# Nanobody mutations at the ISW1 SANT domain

The target is the SANT domain of the ISWI chromatin-remodeling complex ATPase ISW1 from Saccharomyces cerevisiae.

Target sequence: NKRTYSEEEDRFILLMLFKYGLDRDDVYELVRDEIRDCPLFELDFYFRSRTPVELARRGNTLLQC

Starting nanobody binder, numbered sequentially: EVQLVESGGGLVQPGGSLTLSCAASGFDASLTLMAWYRQAPGKKRELVAGIYTSGNADYMDSVKGRFTISRDNAKNSVYLQMNSLRAEDTAVYYCATLIFEFDPLDLGYRILWGQGTLVTVSS

Modelled complex:
């Protein structure tokens, strides 16, 4: 059974995408860095271990909703 | 005005139990990650436990099996049940959450902290 993103994780991704802008080629690397810098996700192994490619897939899904 | 208010701290002997409470106001705590941190004298503040809107929880290794984080959405509150307390659990305990800022001039987040409640474990 595959863990899915929580509502908090989804909102965080969206906030960072709005902050940095979708025009940047490196935006999902910035999102990953923000996740790893946020103290409230320190114990969230799943979210902290997502790659930029995985985050991009989730981000694209969120933006189409 | 958003606010977190902790209560329930006190003096307890090793092996004892305490329940901490965190009452949220000005926002709906059921819609956000809620967490407990602690800070012992001379040490950095550390994340103890967090609870997601789903009810899933994560714990630091040293408290697993002894502490339980829970929420009561009807009371807009989060709790930390602390059992089998040890001297090294002595700290000020803080409730915390993420506050998202969608102002286009300052997109980001900040951490909302309560004022803290002191737990002293001493024989």
């Amino acid at each position: 059974n595959k863990r899915t993103y929580s509502e908090e994780e989804d909102r965080f991704i969206l906030l960072m995408l709005f902050k940095y802008g979708l025009d940047r080629d490196d935006v999902y690397e910035l999102v990953r860095d923000e996740i790893r810098d946020c103290p409230l996700f320190e114990l969230d192994f799943y979210f902290r271990s997502r790659t930029p490619v995985e985050l991009a897939r989730r981000g694209n899904t969120l933006l189409q909703c | 005005e958003v606010q977190l208010v902790e209560s329930g701290g006190g003096l307890v002997q090793p092996g004892g139990s305490l329940t901490l409470s965190c009452a949220a106001s000005g926002f709906d705590a059921s819609l956000t990650l809620m967490a407990w941190y602690r800070q012992a004298p001379g040490k950095k503040r550390e994340l103890v436990a967090g609870i997601y809107t789903s009810g899933n929880a994560d714990y630091m290794d040293s408290v697993k099996g002894r502490f339980t984080i829970s929420r009561d959405n009807a009371k807009n509150s989060v709790y930390l049940q602390m059992n089998s307390l040890r001297a090294e659990d002595t700290a000020v305990y803080y409730c915390a959450t993420l506050i998202f800022e969608f102002d286009p001039l300052d997109l980001g987040y900040r951490i909302l902290w309560g004022q803290g409640t002191l737990v002293t474990v001493s024989s």

All structures and binding outcomes here are computer predictions, not measurements.

## The surfaces around target L40 and F12

What does A35W+Y52L+A96F do to the starting design, our first template? Binder A35 rests on target L40, which binder A96 only grazes. Binder Y52 lies against target S6 and E8 and hydrogen-bonds to D44.

The modelled interface deteriorates sharply, and the template stays. No reliable pose emerges. Large rings may crowd target L40, but the three mutations cannot be judged separately.

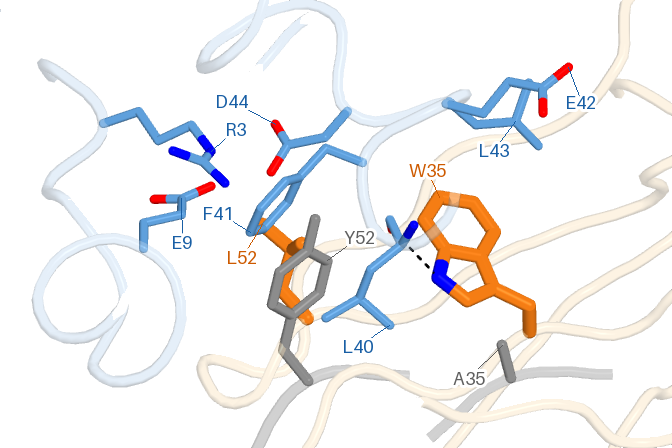
Binder A35W and Y52L near target L40, F41 and D44, with old side chains gray, new ones orange and target residues blue. Here and below, any dashes link polar atoms that lie close in one sampled model; the text follows the consensus of the predictions, so the two can differ.

How does F100D+Y109F fare? In the binder's CDR3 loop, F100 contacts target R11, F12 and L15, while Y109 contacts target F12 and C38.

This candidate is dropped after a large deterioration, with no dependable placement on the target. Burying aspartate among hydrophobic residues is a plausible cost, though losing the tyrosine hydroxyl may also matter.

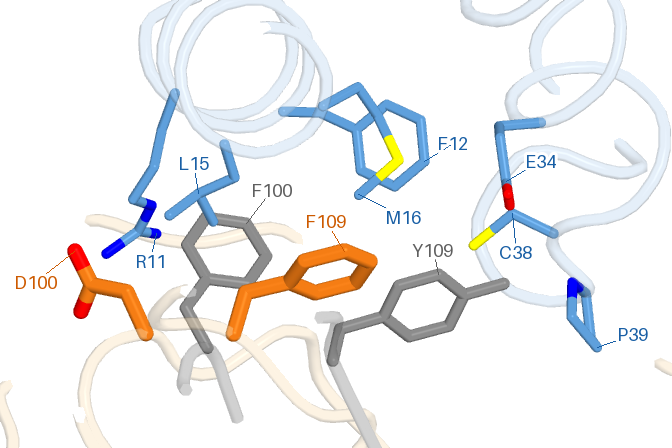
Binder F100D and Y109F beside target R11, F12, L15 and C38.

What happens with Y109V alone, which takes the binder's ring away from target F12 and C38?

The modelled interface deteriorates, so the template keeps tyrosine. Valine touches target F12, L15 and M16 but misses C38, and binder F102 picks up target R11. The short side chain probably cannot span the patch that tyrosine covers.

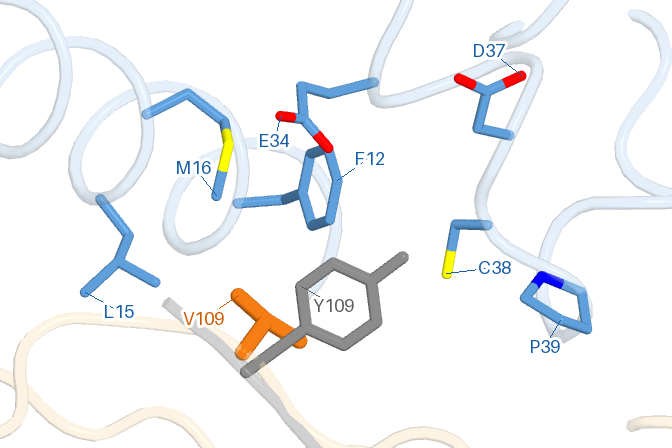
Binder Y109V with target F12, L15, M16 and C38.

What follows from A35F+G108V+Y109F? Binder A35 meets target L40, binder G108 skims target L15, and binder Y109 bridges target F12 and C38.

A steep deterioration leaves the template as it is. There is no trustworthy pose to inspect. A bulky residue at binder position 35 and Y109F each appeared in an earlier setback, but neither is tested alone.

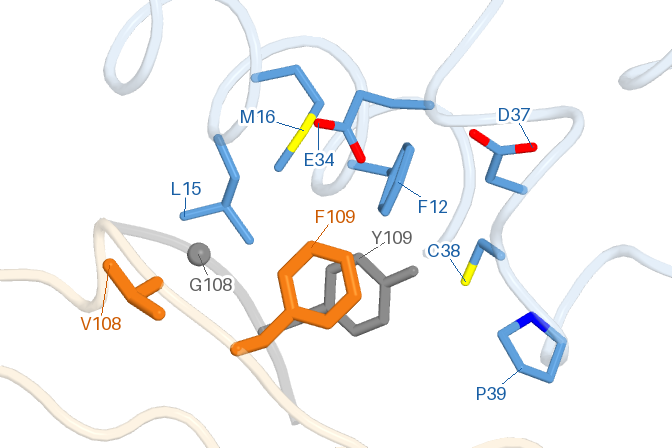
Binder G108V and Y109F near target F12, L15 and C38.

## CDR3 along target P39 and L15

Where does E101S+I111V lead? Binder E101 has only a glancing contact with target L15, and binder I111 sits on target P39 and L40.

The modelled interface improves, and this candidate becomes the template. Both new residues keep their predecessors' contacts, while binder F102 gains target R11. Valine may fit more comfortably, or removing the glutamate charge may help.

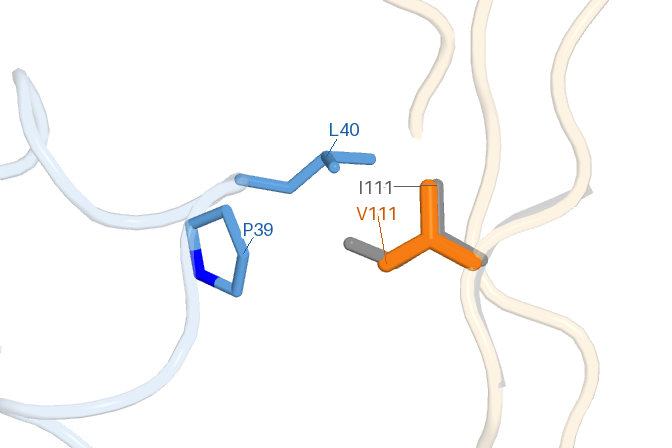
Binder I111V against target P39 and L40.

And if V111L puts leucine against the same target pair, P39 and L40?

Here the modelled interface deteriorates, and valine is retained. Leucine reaches both residues, but binder F102 loses target R11. Together with the previous candidate, this suggests that position 111 suits a compact side chain.

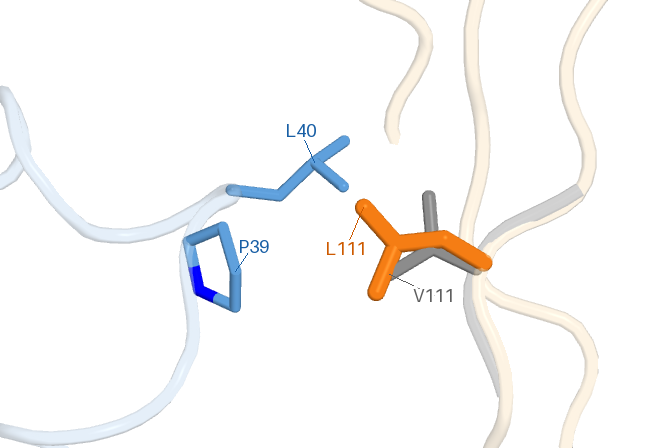
Binder V111L against target P39 and L40.

What comes of introducing two lysines with T32K+F100K? Binder T32, in CDR1, brushes target E8, and binder F100 lies across target R11, F12 and L15.

The deterioration is severe, with no convincing pose, and neither mutation is kept. Lysine at position 100 would bring a charge to a largely hydrophobic patch beside the positive target R11. That is a likely penalty, although T32K may contribute.

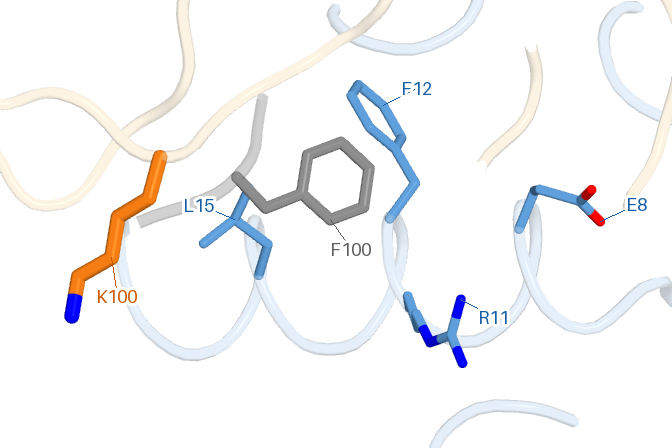
Binder F100K among target E8, R11, F12 and L15.

## CDR2 around target E8

What is the effect of removing a methyl group with T53S? Binder T53 leans on target E8 and hydrogen-bonds to it through both backbone and side chain.

The modelled interface improves, and S53 enters the template. Serine gives up the packing but keeps the hydrogen bonds, and the backbone of binder L33 now bonds to target E8 too. Losing the methyl may let the glutamate settle between CDR1 and CDR2.

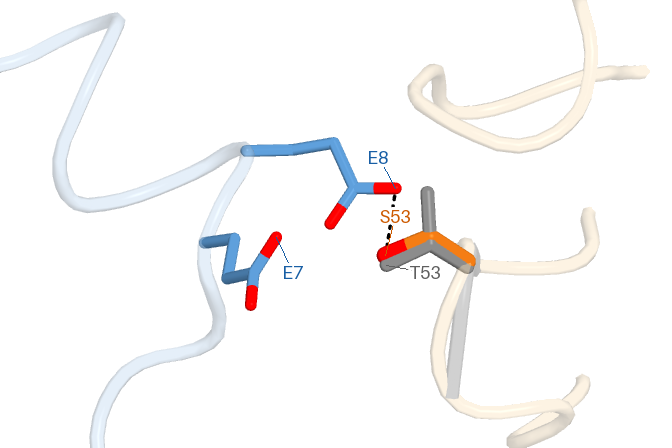
Binder T53S beside target E7 and E8.

How does the template respond to Y52H+L107D? Binder Y52 contacts target S6, E8 and D44, while binder L107, in CDR3, rests on target F18 and K19.

The modelled interface holds about level, and the template stands. Histidine hydrogen-bonds to target R3 and E8 and lies against D44, whereas aspartate scarcely reaches target M16 and K19. Binder S53 gains a bond to the target E7 backbone, but binder L33 loses its bond to target E8, and binder Y37 loses some contact with target P39 and L40. Gains and losses may cancel.

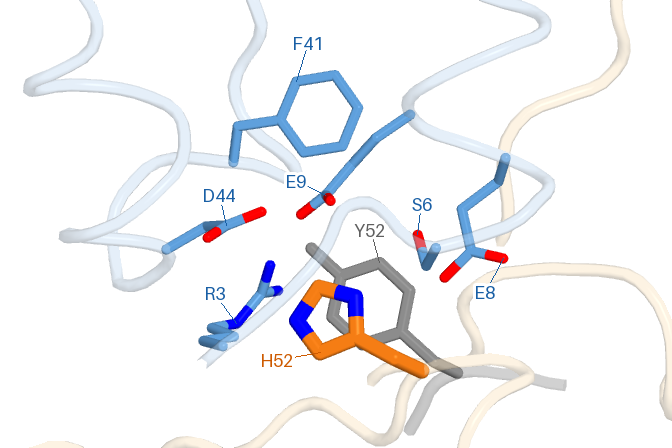
Binder Y52H with target R3, S6, E8 and D44.

## The target helix from F12 to K19

What does G108Y+Y109H+V111L bring? In the template, binder G108 skims target L15, binder Y109 covers target F12, M16 and C38, and binder V111 meets target P39 and L40.

The modelled interface deteriorates greatly, and the candidate is set aside. Y108 still only skims target L15, H109 contacts target L15 and M16 but leaves F12 and C38, and L111 keeps valine's partners. Binder L98 and F102 gain target F12 and L14 respectively, yet binder A35 and Y37 stop packing against target L40. Replacing Y109 and enlarging V111 each hurt alone, so both may contribute.

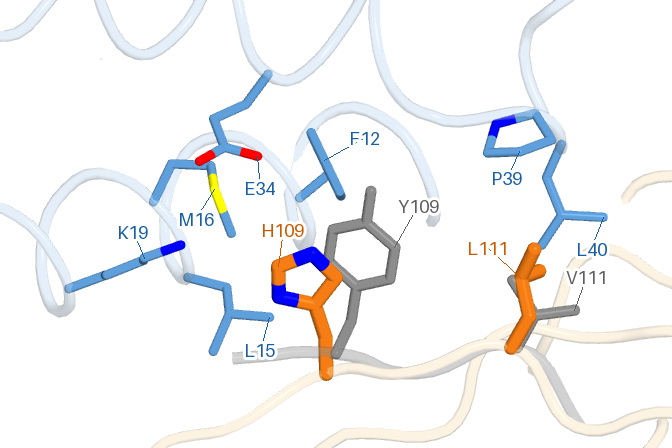
Binder Y109H and V111L near target F12, L15, M16, P39 and L40.

What about A35W+S53F+L107V? Binder A35 touches target L40, binder S53 hydrogen-bonds to target E8, and binder L107 contacts target F18 and K19.

A large deterioration rules this candidate out, and its pose is too uncertain to read. Tryptophan may crowd target L40, and phenylalanine cannot supply serine's side-chain hydrogen bond. The part played by L107V is unknown.

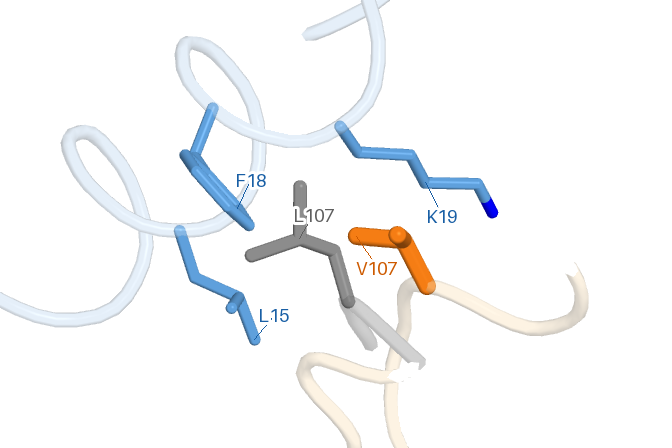
Binder L107V near target L15, F18 and K19.

## The regions around target R11 and D44

How does L31S+Y52S+F102I compare? The backbone of binder L31 bonds to target R11, binder Y52 contacts target S6, E8 and D44, and binder F102 lies on target L15 and F18.

Little changes overall, so the template remains. S31 keeps the backbone bond, which needs no particular side chain. S52 only grazes target S6 and E8, and I102 finds no lasting partner. Binder S53 gains a bond to the target E7 backbone, while binder Y37 and Y109 shed some contacts. The contacts do not explain why these losses cost so little.

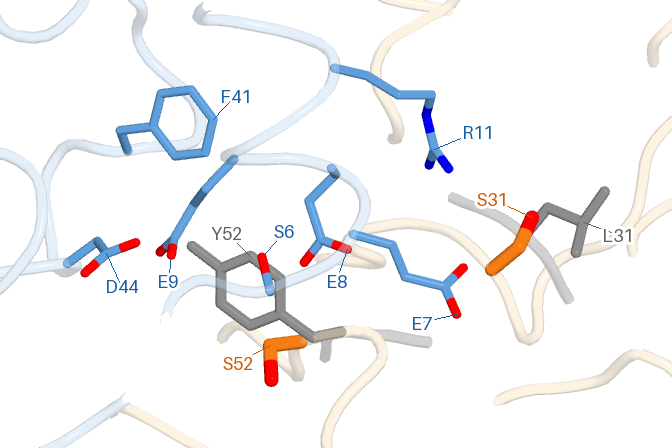
Binder L31S and Y52S with target S6, E8, R11 and D44.

What results from T32H+D58P+F100L? Binder T32 brushes target E8, and binder F100 covers target R11, F12 and L15. Binder D58, in CDR2, touches target L43 near the similarly negative target D44.

The modelled interface improves slightly, and all three mutations join the template. H32 still brushes target E8, P58 keeps target L43 without the charge repulsion, and L100 holds target R11 and L15. Binder F102 adds target L14. Leucine probably preserves enough hydrophobic contact, but no single mutation can be credited.

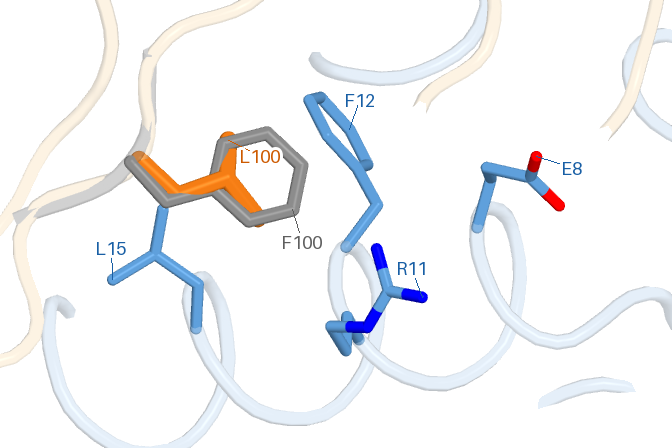
Binder F100L among target R11, F12 and L15.

How does L31T+P58E+L107I turn out? Binder L31 bonds through its backbone to target R11, binder P58 touches target L43, and binder L107 meets target F18 and K19.

The modelled interface is about as good as before, and the template is kept. All those contacts persist. E58 brings a negative charge back near target D44 but also hydrogen-bonds to its backbone, so the repulsion may be minor or offset.

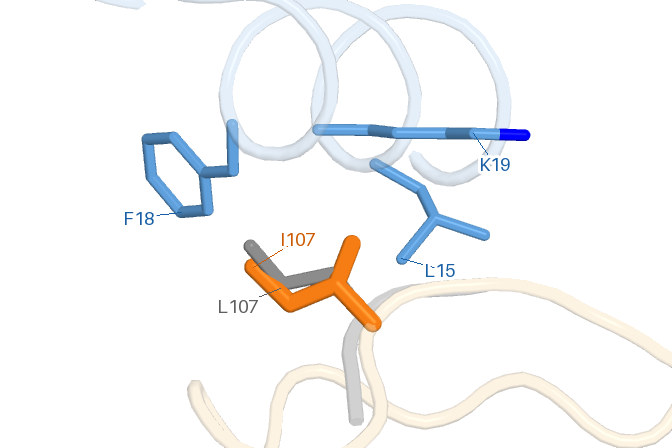
Binder L107I near target L15, F18 and K19.

## The whole interface

The best design overall carries T32H+T53S+D58P+F100L+E101S+I111V. Its modelled interface is greatly improved over the start and is predicted with confidence.

Final sequence: EVQLVESGGGLVQPGGSLTLSCAASGFDASLHLMAWYRQAPGKKRELVAGIYSSGNAPYMDSVKGRFTISRDNAKNSVYLQMNSLRAEDTAVYYCATLILSFDPLDLGYRVLWGQGTLVTVSS

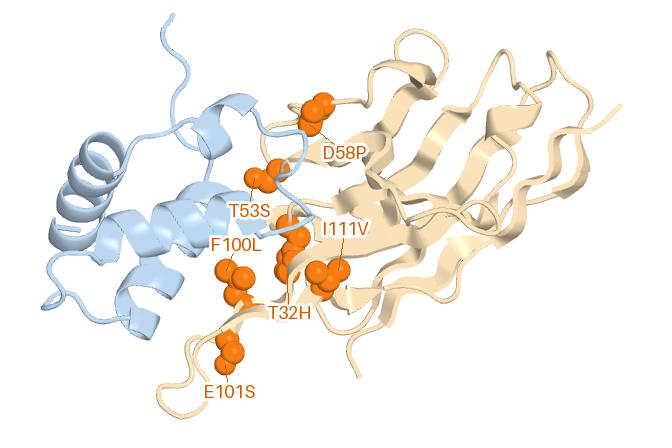
The final complex, with the target pale blue, the binder pale orange and side chains that differ from the start as orange spheres.

The predictions favor hydrophobic cover for target C38 through L43, supplied by binder L33, A35, Y37, L47, P58, L98 and V111, with framework Y37 also bonding to the target backbone. Valine is preferred at 111, and alanine is the safer choice at 35. Along the target helix, they favor an uncharged, hydrophobic residue at binder position 100 and tyrosine at 109. At target E8, they favor a small hydroxyl side chain at binder position 53, supported by backbone bonds from binder L33 and S53.

Binder positions 31, 52, 58, 102 and 107 appear more tolerant. The predictions argue against leucine at 111 and valine at 109. They also caution against charge at 100 and large rings at 35 or 53, although that evidence comes only from combined mutations.